Target, a bacterial D-aminoacyl-tRNA deacylase: MRAVVQRVSRAEVRVEGERVARIGRGLLVLIGVSREDGEGDAVWLAEKLAGLRIFPDEAGKMGRSVLDVGGAVLTVSQFTLLGDCRKGRRPDFTGAAPAETALPLYERVNAHLREKGVRVETGVFGAHMDVELVNDGPVTLWLDSRV

Starting nanobody, numbered sequentially rather than by an antibody scheme: QVQLVESGGGLVQAGGSLRLSCAASGRIFLIKTIGWFRQAQGKEREFVATIYRVVSYAYYTNSVKGRFTISRDDATNTVYLQMNSLKPEDTAIYYCAAQLWSSSGGPYDPSGYNYWGQGTQVTVSS

The site on the target combined a helical face (Ala99, Glu100, Leu103, Pro104, Glu107, Arg114), the stretch from Val120 to Phe125, and a neighboring patch (Val15, Glu16, Glu18, Val20). All structures and outcomes here are model predictions, untested by experiment.

At the start, the nanobody's CDR1 formed salt bridges from Arg27 to target Glu18 and from Lys32 to target Glu107. In CDR2, Tyr52 and Val55 through Tyr57 lined the helix. In CDR3, Trp101 lay against target Leu103, Val124 and Phe125, with a backbone hydrogen bond to Thr122.

The first mutant put leucine in place of Val55 and tryptophan in place of Ser104, and was strongly disfavored by the calculation. It could not be docked reliably. Val55 had rested against target Ala99, Glu100 and Leu103, and Ser104 against target Arg114, so added bulk may have crowded either spot.

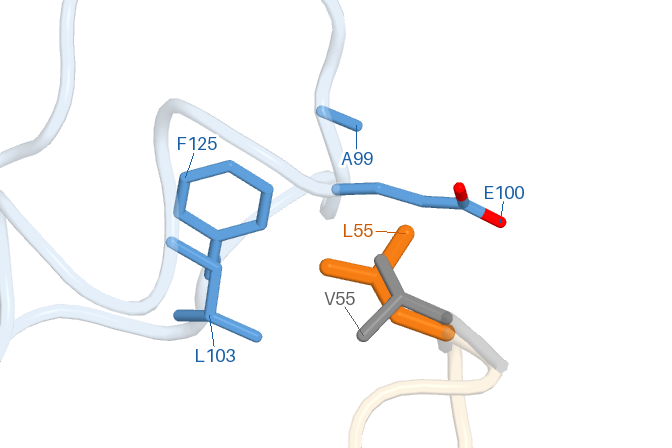
Leucine in place of Val55 near target Ala99, Glu100, Leu103 and Phe125, with the old side chain gray, the new one orange and the target blue. Here and below, any dashes link polar atoms that lie close in one sampled model; the text counts only contacts that most of the models share.

Aspartate in place of Ser56, with glutamine in place of Ser104, was predicted to strengthen binding. Position 56 lost its backbone hydrogen bond to target Glu100, but Gln104 hydrogen-bonded to target Arg114 and the backbone of Val120, and Tyr52 gained contact with target Glu107. Glutamine's long reach and its amide, both donor and acceptor, plausibly explain the gain, though it was not tested alone. This became the running best.

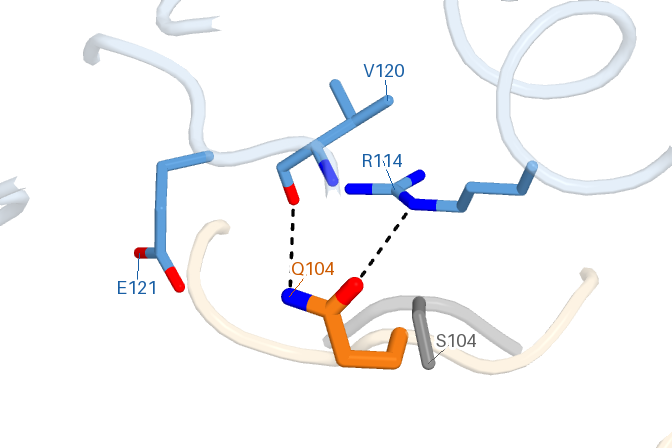
Glutamine in place of Ser104, beside target Arg114, Val120 and Glu121.

With tyrosine in place of Pro107 and aspartate in place of Ser111, predicted affinity was lower. Neither CDR3 position engaged the target consistently before or after, so the contacts offer no explanation.

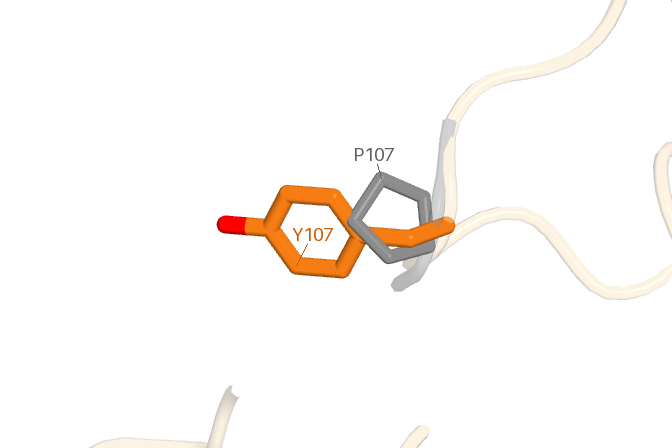
Tyrosine in place of the nanobody's Pro107, with no target residue close enough to draw.

Proline in place of Asp56, serine in place of Gln104 and leucine in place of Pro107 gave a large predicted loss. The binding mode became uncertain. Serine is probably too short for both of glutamine's hydrogen bonds, but the starting design had docked with it, so the other substitutions likely contributed.

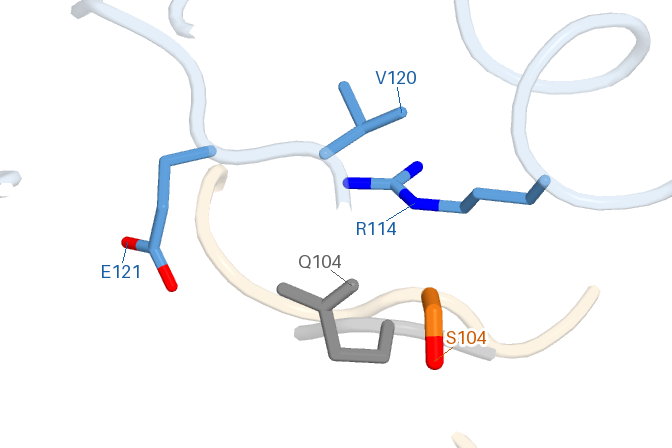
Serine in place of Gln104, near target Arg114, Val120 and Glu121.

The next mutant carried leucine in place of Phe29, arginine in place of Tyr52 and isoleucine in place of Trp101. Predicted affinity decreased sharply, and no dependable complex emerged. The lost rings had covered target Val15, Leu103, Val124 and Phe125, a greasy surface that smaller or charged replacements may cover poorly.

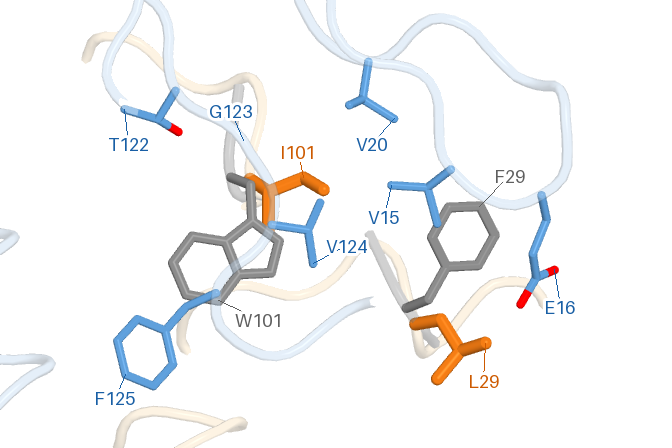
Isoleucine in place of Trp101 and leucine in place of Phe29, overlaid on the earlier pose near target Val15, Val124 and Phe125.

Arginine in place of Lys32, together with glutamate in place of Tyr52, was heavily disfavored by the calculation. Its placement was unresolved. Both original residues had contacted target Glu107. Arginine keeps the positive charge, so I suspect the glutamate, which would bring a like charge near Glu107 and cover target Leu103 poorly.

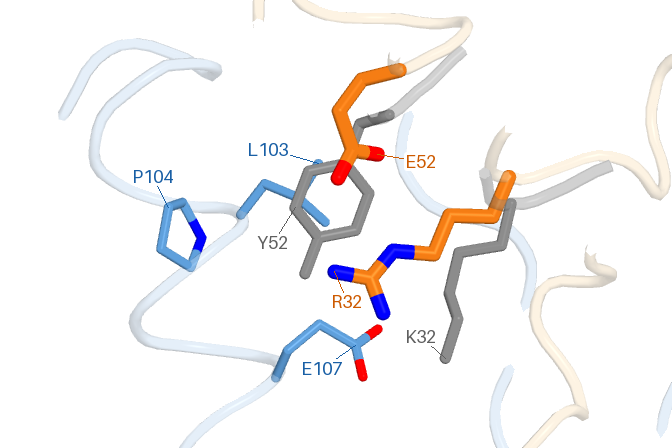
Arginine in place of Lys32 and glutamate in place of Tyr52, near target Leu103, Pro104 and Glu107.

Valine in place of Leu30, glutamate in place of Tyr52 and lysine in place of Trp101 were predicted to weaken binding greatly. The model found no convincing arrangement. Leu30 had only grazed target Glu18 and Val20, so swapping two well-packed rings for charges seems the likelier cause.

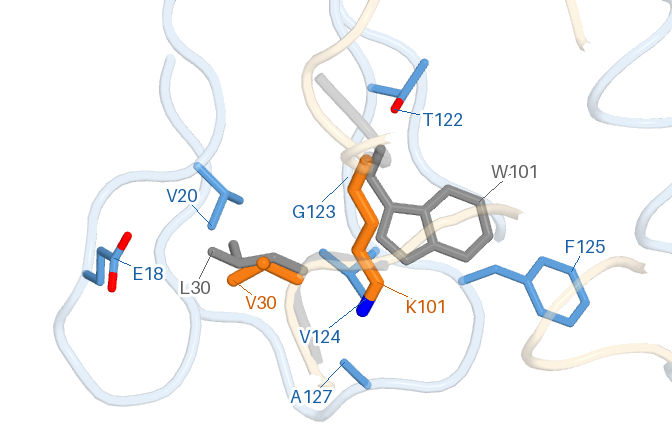
Lysine in place of Trp101 and valine in place of Leu30, overlaid on the earlier pose near target Glu18, Val20, Val124 and Phe125.

Predicted affinity was far lower with phenylalanine in place of Tyr57 and leucine in place of Gln104. Docking was again inconclusive. Phenylalanine retains the ring that had met target Pro104, whereas leucine's side chain cannot hydrogen-bond to target Arg114 or Val120, making it the stronger suspect.

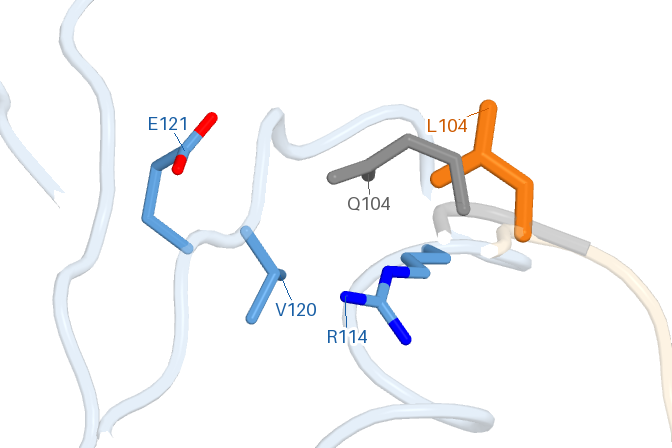
Leucine in place of Gln104, near target Arg114, Val120 and Glu121.

Threonine in place of Arg27, isoleucine in place of Tyr52 and asparagine in place of Gln104 produced a steep predicted loss, with no trustworthy structure. Together they removed the charge paired with target Glu18, took the ring off target Leu103 and Glu107, and shortened the amide's reach. Their shares cannot be separated.

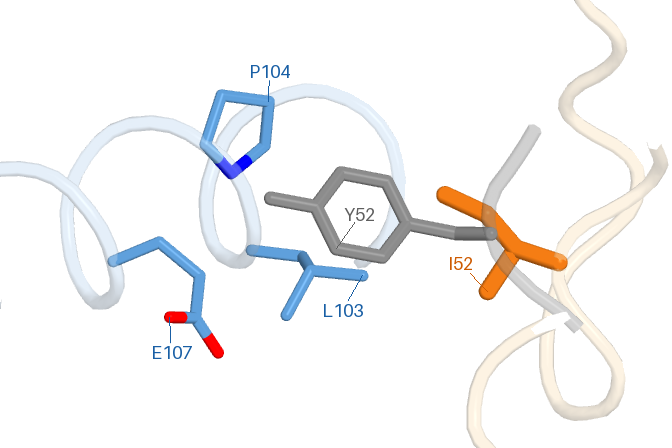
Isoleucine in place of Tyr52, near target Leu103, Pro104 and Glu107.

Threonine in place of Arg27, now with alanine in place of Tyr57, left predicted affinity about unchanged. The salt bridge to target Glu18 and the contact with target Pro104 disappeared, while the nanobody's Phe29 picked up target Glu16 and Glu18. Both old contacts looked dispensable, perhaps because Phe29 compensated. The running best stayed as it was.

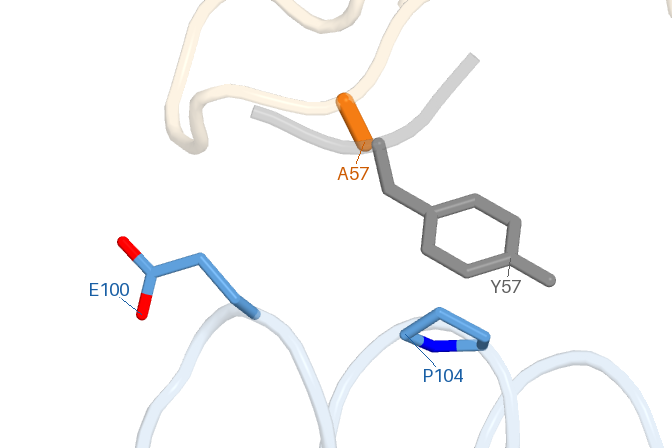
Alanine in place of Tyr57, near target Glu100 and Pro104.

Aspartate in place of Lys32, plus asparagine in place of Tyr57, was strongly disfavored by the calculation. The nanobody had no well-defined position. Since position 57 had tolerated alanine, the likelier problem was turning the salt bridge with target Glu107 into a repulsion.

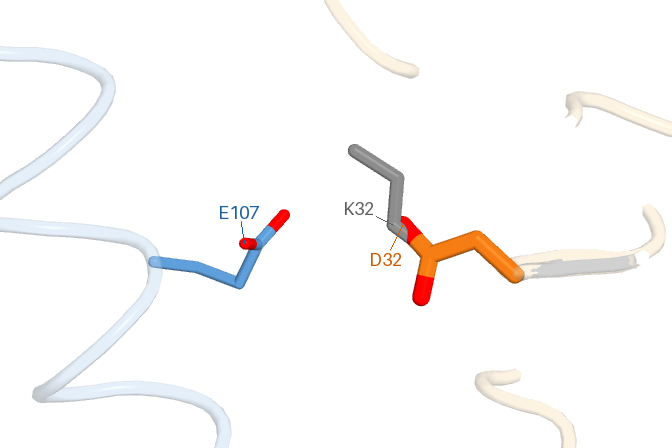
Aspartate in place of Lys32, overlaid on the earlier pose beside target Glu107.

With valine in place of Tyr57 and aspartate in place of Ser111, predicted affinity increased. Val57 touched target Glu100 as well as Pro104, suggesting that a compact, branched side chain fitted this part of the helix. Asp111 made no lasting contact, though an indirect contribution remains possible. Both entered the running best.

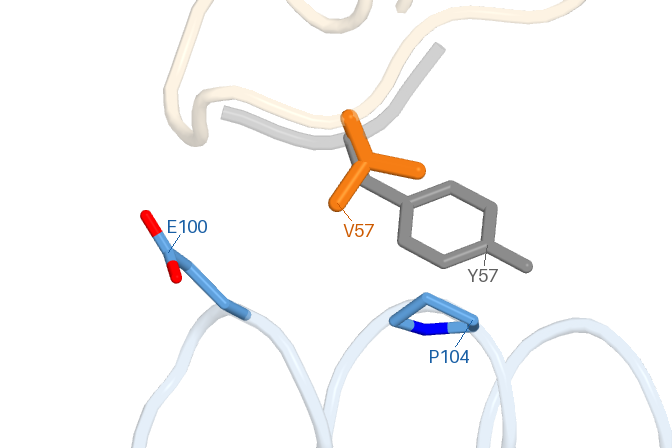
Valine in place of Tyr57, beside target Glu100 and Pro104.

Lysine in place of Arg27 and methionine in place of Trp101 were predicted to weaken binding substantially. Lys27 did not hold target Glu18. Met101 kept target Val124 and reached Val15 and Val20, but gave up Leu103, Phe125 and the hydrogen bond to Thr122. Lys32 and Tyr52 also lost their packing against target Glu107, hinting that the broad indole had helped seat neighboring loops.

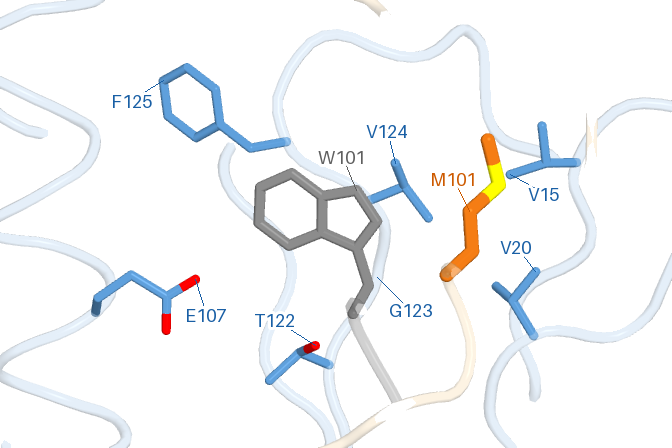
Methionine in place of Trp101, near target Val15, Val20, Thr122, Val124 and Phe125.

Proline in place of Asp56, glutamate in place of Asp109 and valine in place of Pro110 gave a predicted gain. Where aspartate had only brushed target Glu100, Pro56 nestled against it, although Val57 lost target Pro104. Removing a negative charge beside a glutamate may have helped, as might a stiffer loop. The two CDR3 substitutions made no steady contacts, and their part is unknown. All three were carried into the running best.

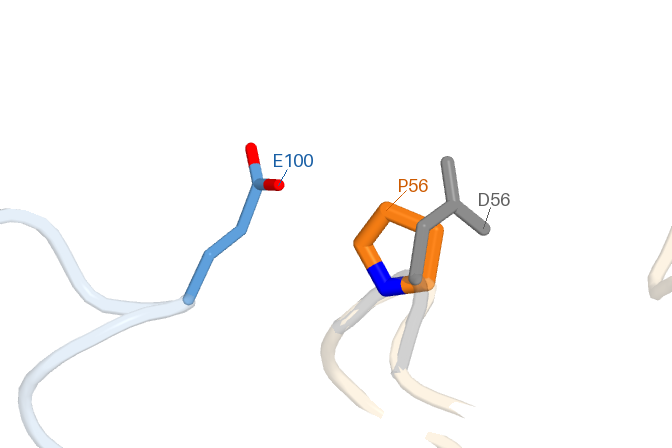
Proline in place of Asp56, beside target Glu100.

Predicted affinity was much lower with valine in place of Tyr59 and asparagine in place of Trp101. Position 59 lost only a faint contact with target Pro104. Asn101 hydrogen-bonded to the backbone of target Thr122 but abandoned Leu103, Val124 and Phe125. The nanobody shifted, gaining some contacts while breaking Arg27's salt bridge. A hydrogen bond apparently could not replace the indole's hydrophobic coverage.

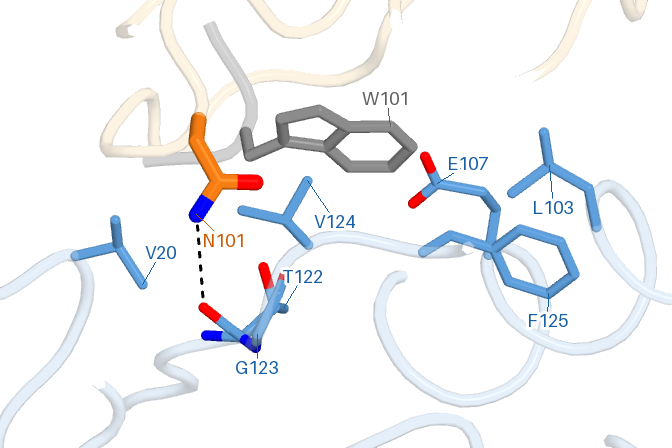
Asparagine in place of Trp101, near target Leu103, Thr122, Val124 and Phe125.

Leucine in place of both Val55 and Tyr59 brought a large predicted loss. Leu55 kept target Ala99 and Leu103 but lost Glu100, Leu59 made no stable contact, and Lys32 and Tyr52 no longer packed against target Glu107. The longer residue at 55 may have nudged the nanobody off the helix, though losing Tyr59 could also matter.

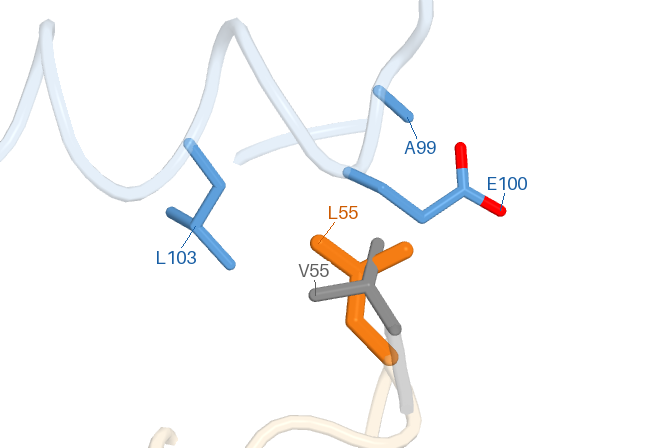
Leucine in place of Val55, near target Ala99, Glu100 and Leu103.

Tyrosine in place of Lys32, with aspartate in place of Ser103, was sharply disfavored by the calculation. No reliable complex was obtained. Ser103 had been only marginally in touch with target Arg114, so losing the positive partner of target Glu107 is the more obvious explanation.

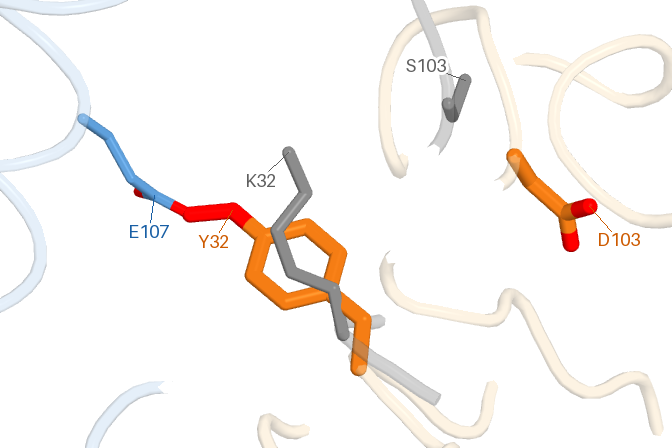
Tyrosine in place of Lys32 and aspartate in place of Ser103, with target Glu107.

The overall best carried Pro56, Val57, Gln104, Glu109, Val110 and Asp111. Its predicted affinity was far higher than the starting design's, and its interface was modelled with confidence.

Final sequence: QVQLVESGGGLVQAGGSLRLSCAASGRIFLIKTIGWFRQAQGKEREFVATIYRVVPVAYYTNSVKGRFTISRDDATNTVYLQMNSLKPEDTAIYYCAAQLWSSQGGPYEVDGYNYWGQGTQVTVSS

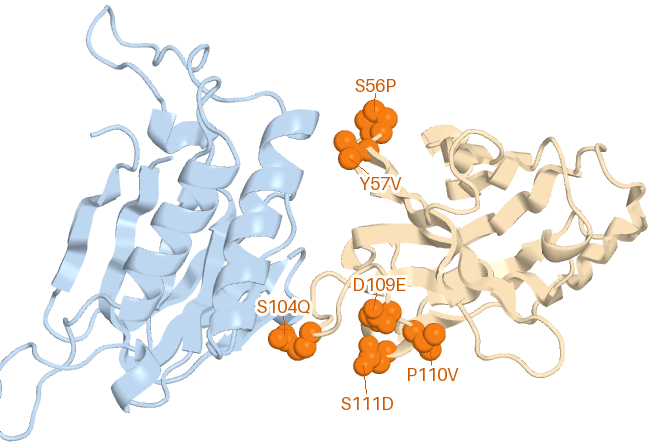
The whole final complex, target pale blue and nanobody pale orange, with side chains that differ from the start as orange spheres.

Because substitutions always came in groups, preferences at single positions are inferences. The predictions favor tryptophan at nanobody position 101, covering target Leu103, Val124 and Phe125, and tyrosine at 52, spanning target Leu103 and Glu107. They favor lysine at 32 to pair with that glutamate, and glutamine at 104 to link target Arg114 and the Val120 backbone. Along the helix around target Glu100, they favor compact, uncharged residues: Val55, Pro56 and Val57. The salt bridge from Arg27 appears optional.

The changes they argue against are smaller or charged replacements for Trp101 and Tyr52, acids facing target Glu100 or Glu107, and hydrophobic residues at 104. Lengthening Val55 or replacing Tyr59 also looks risky.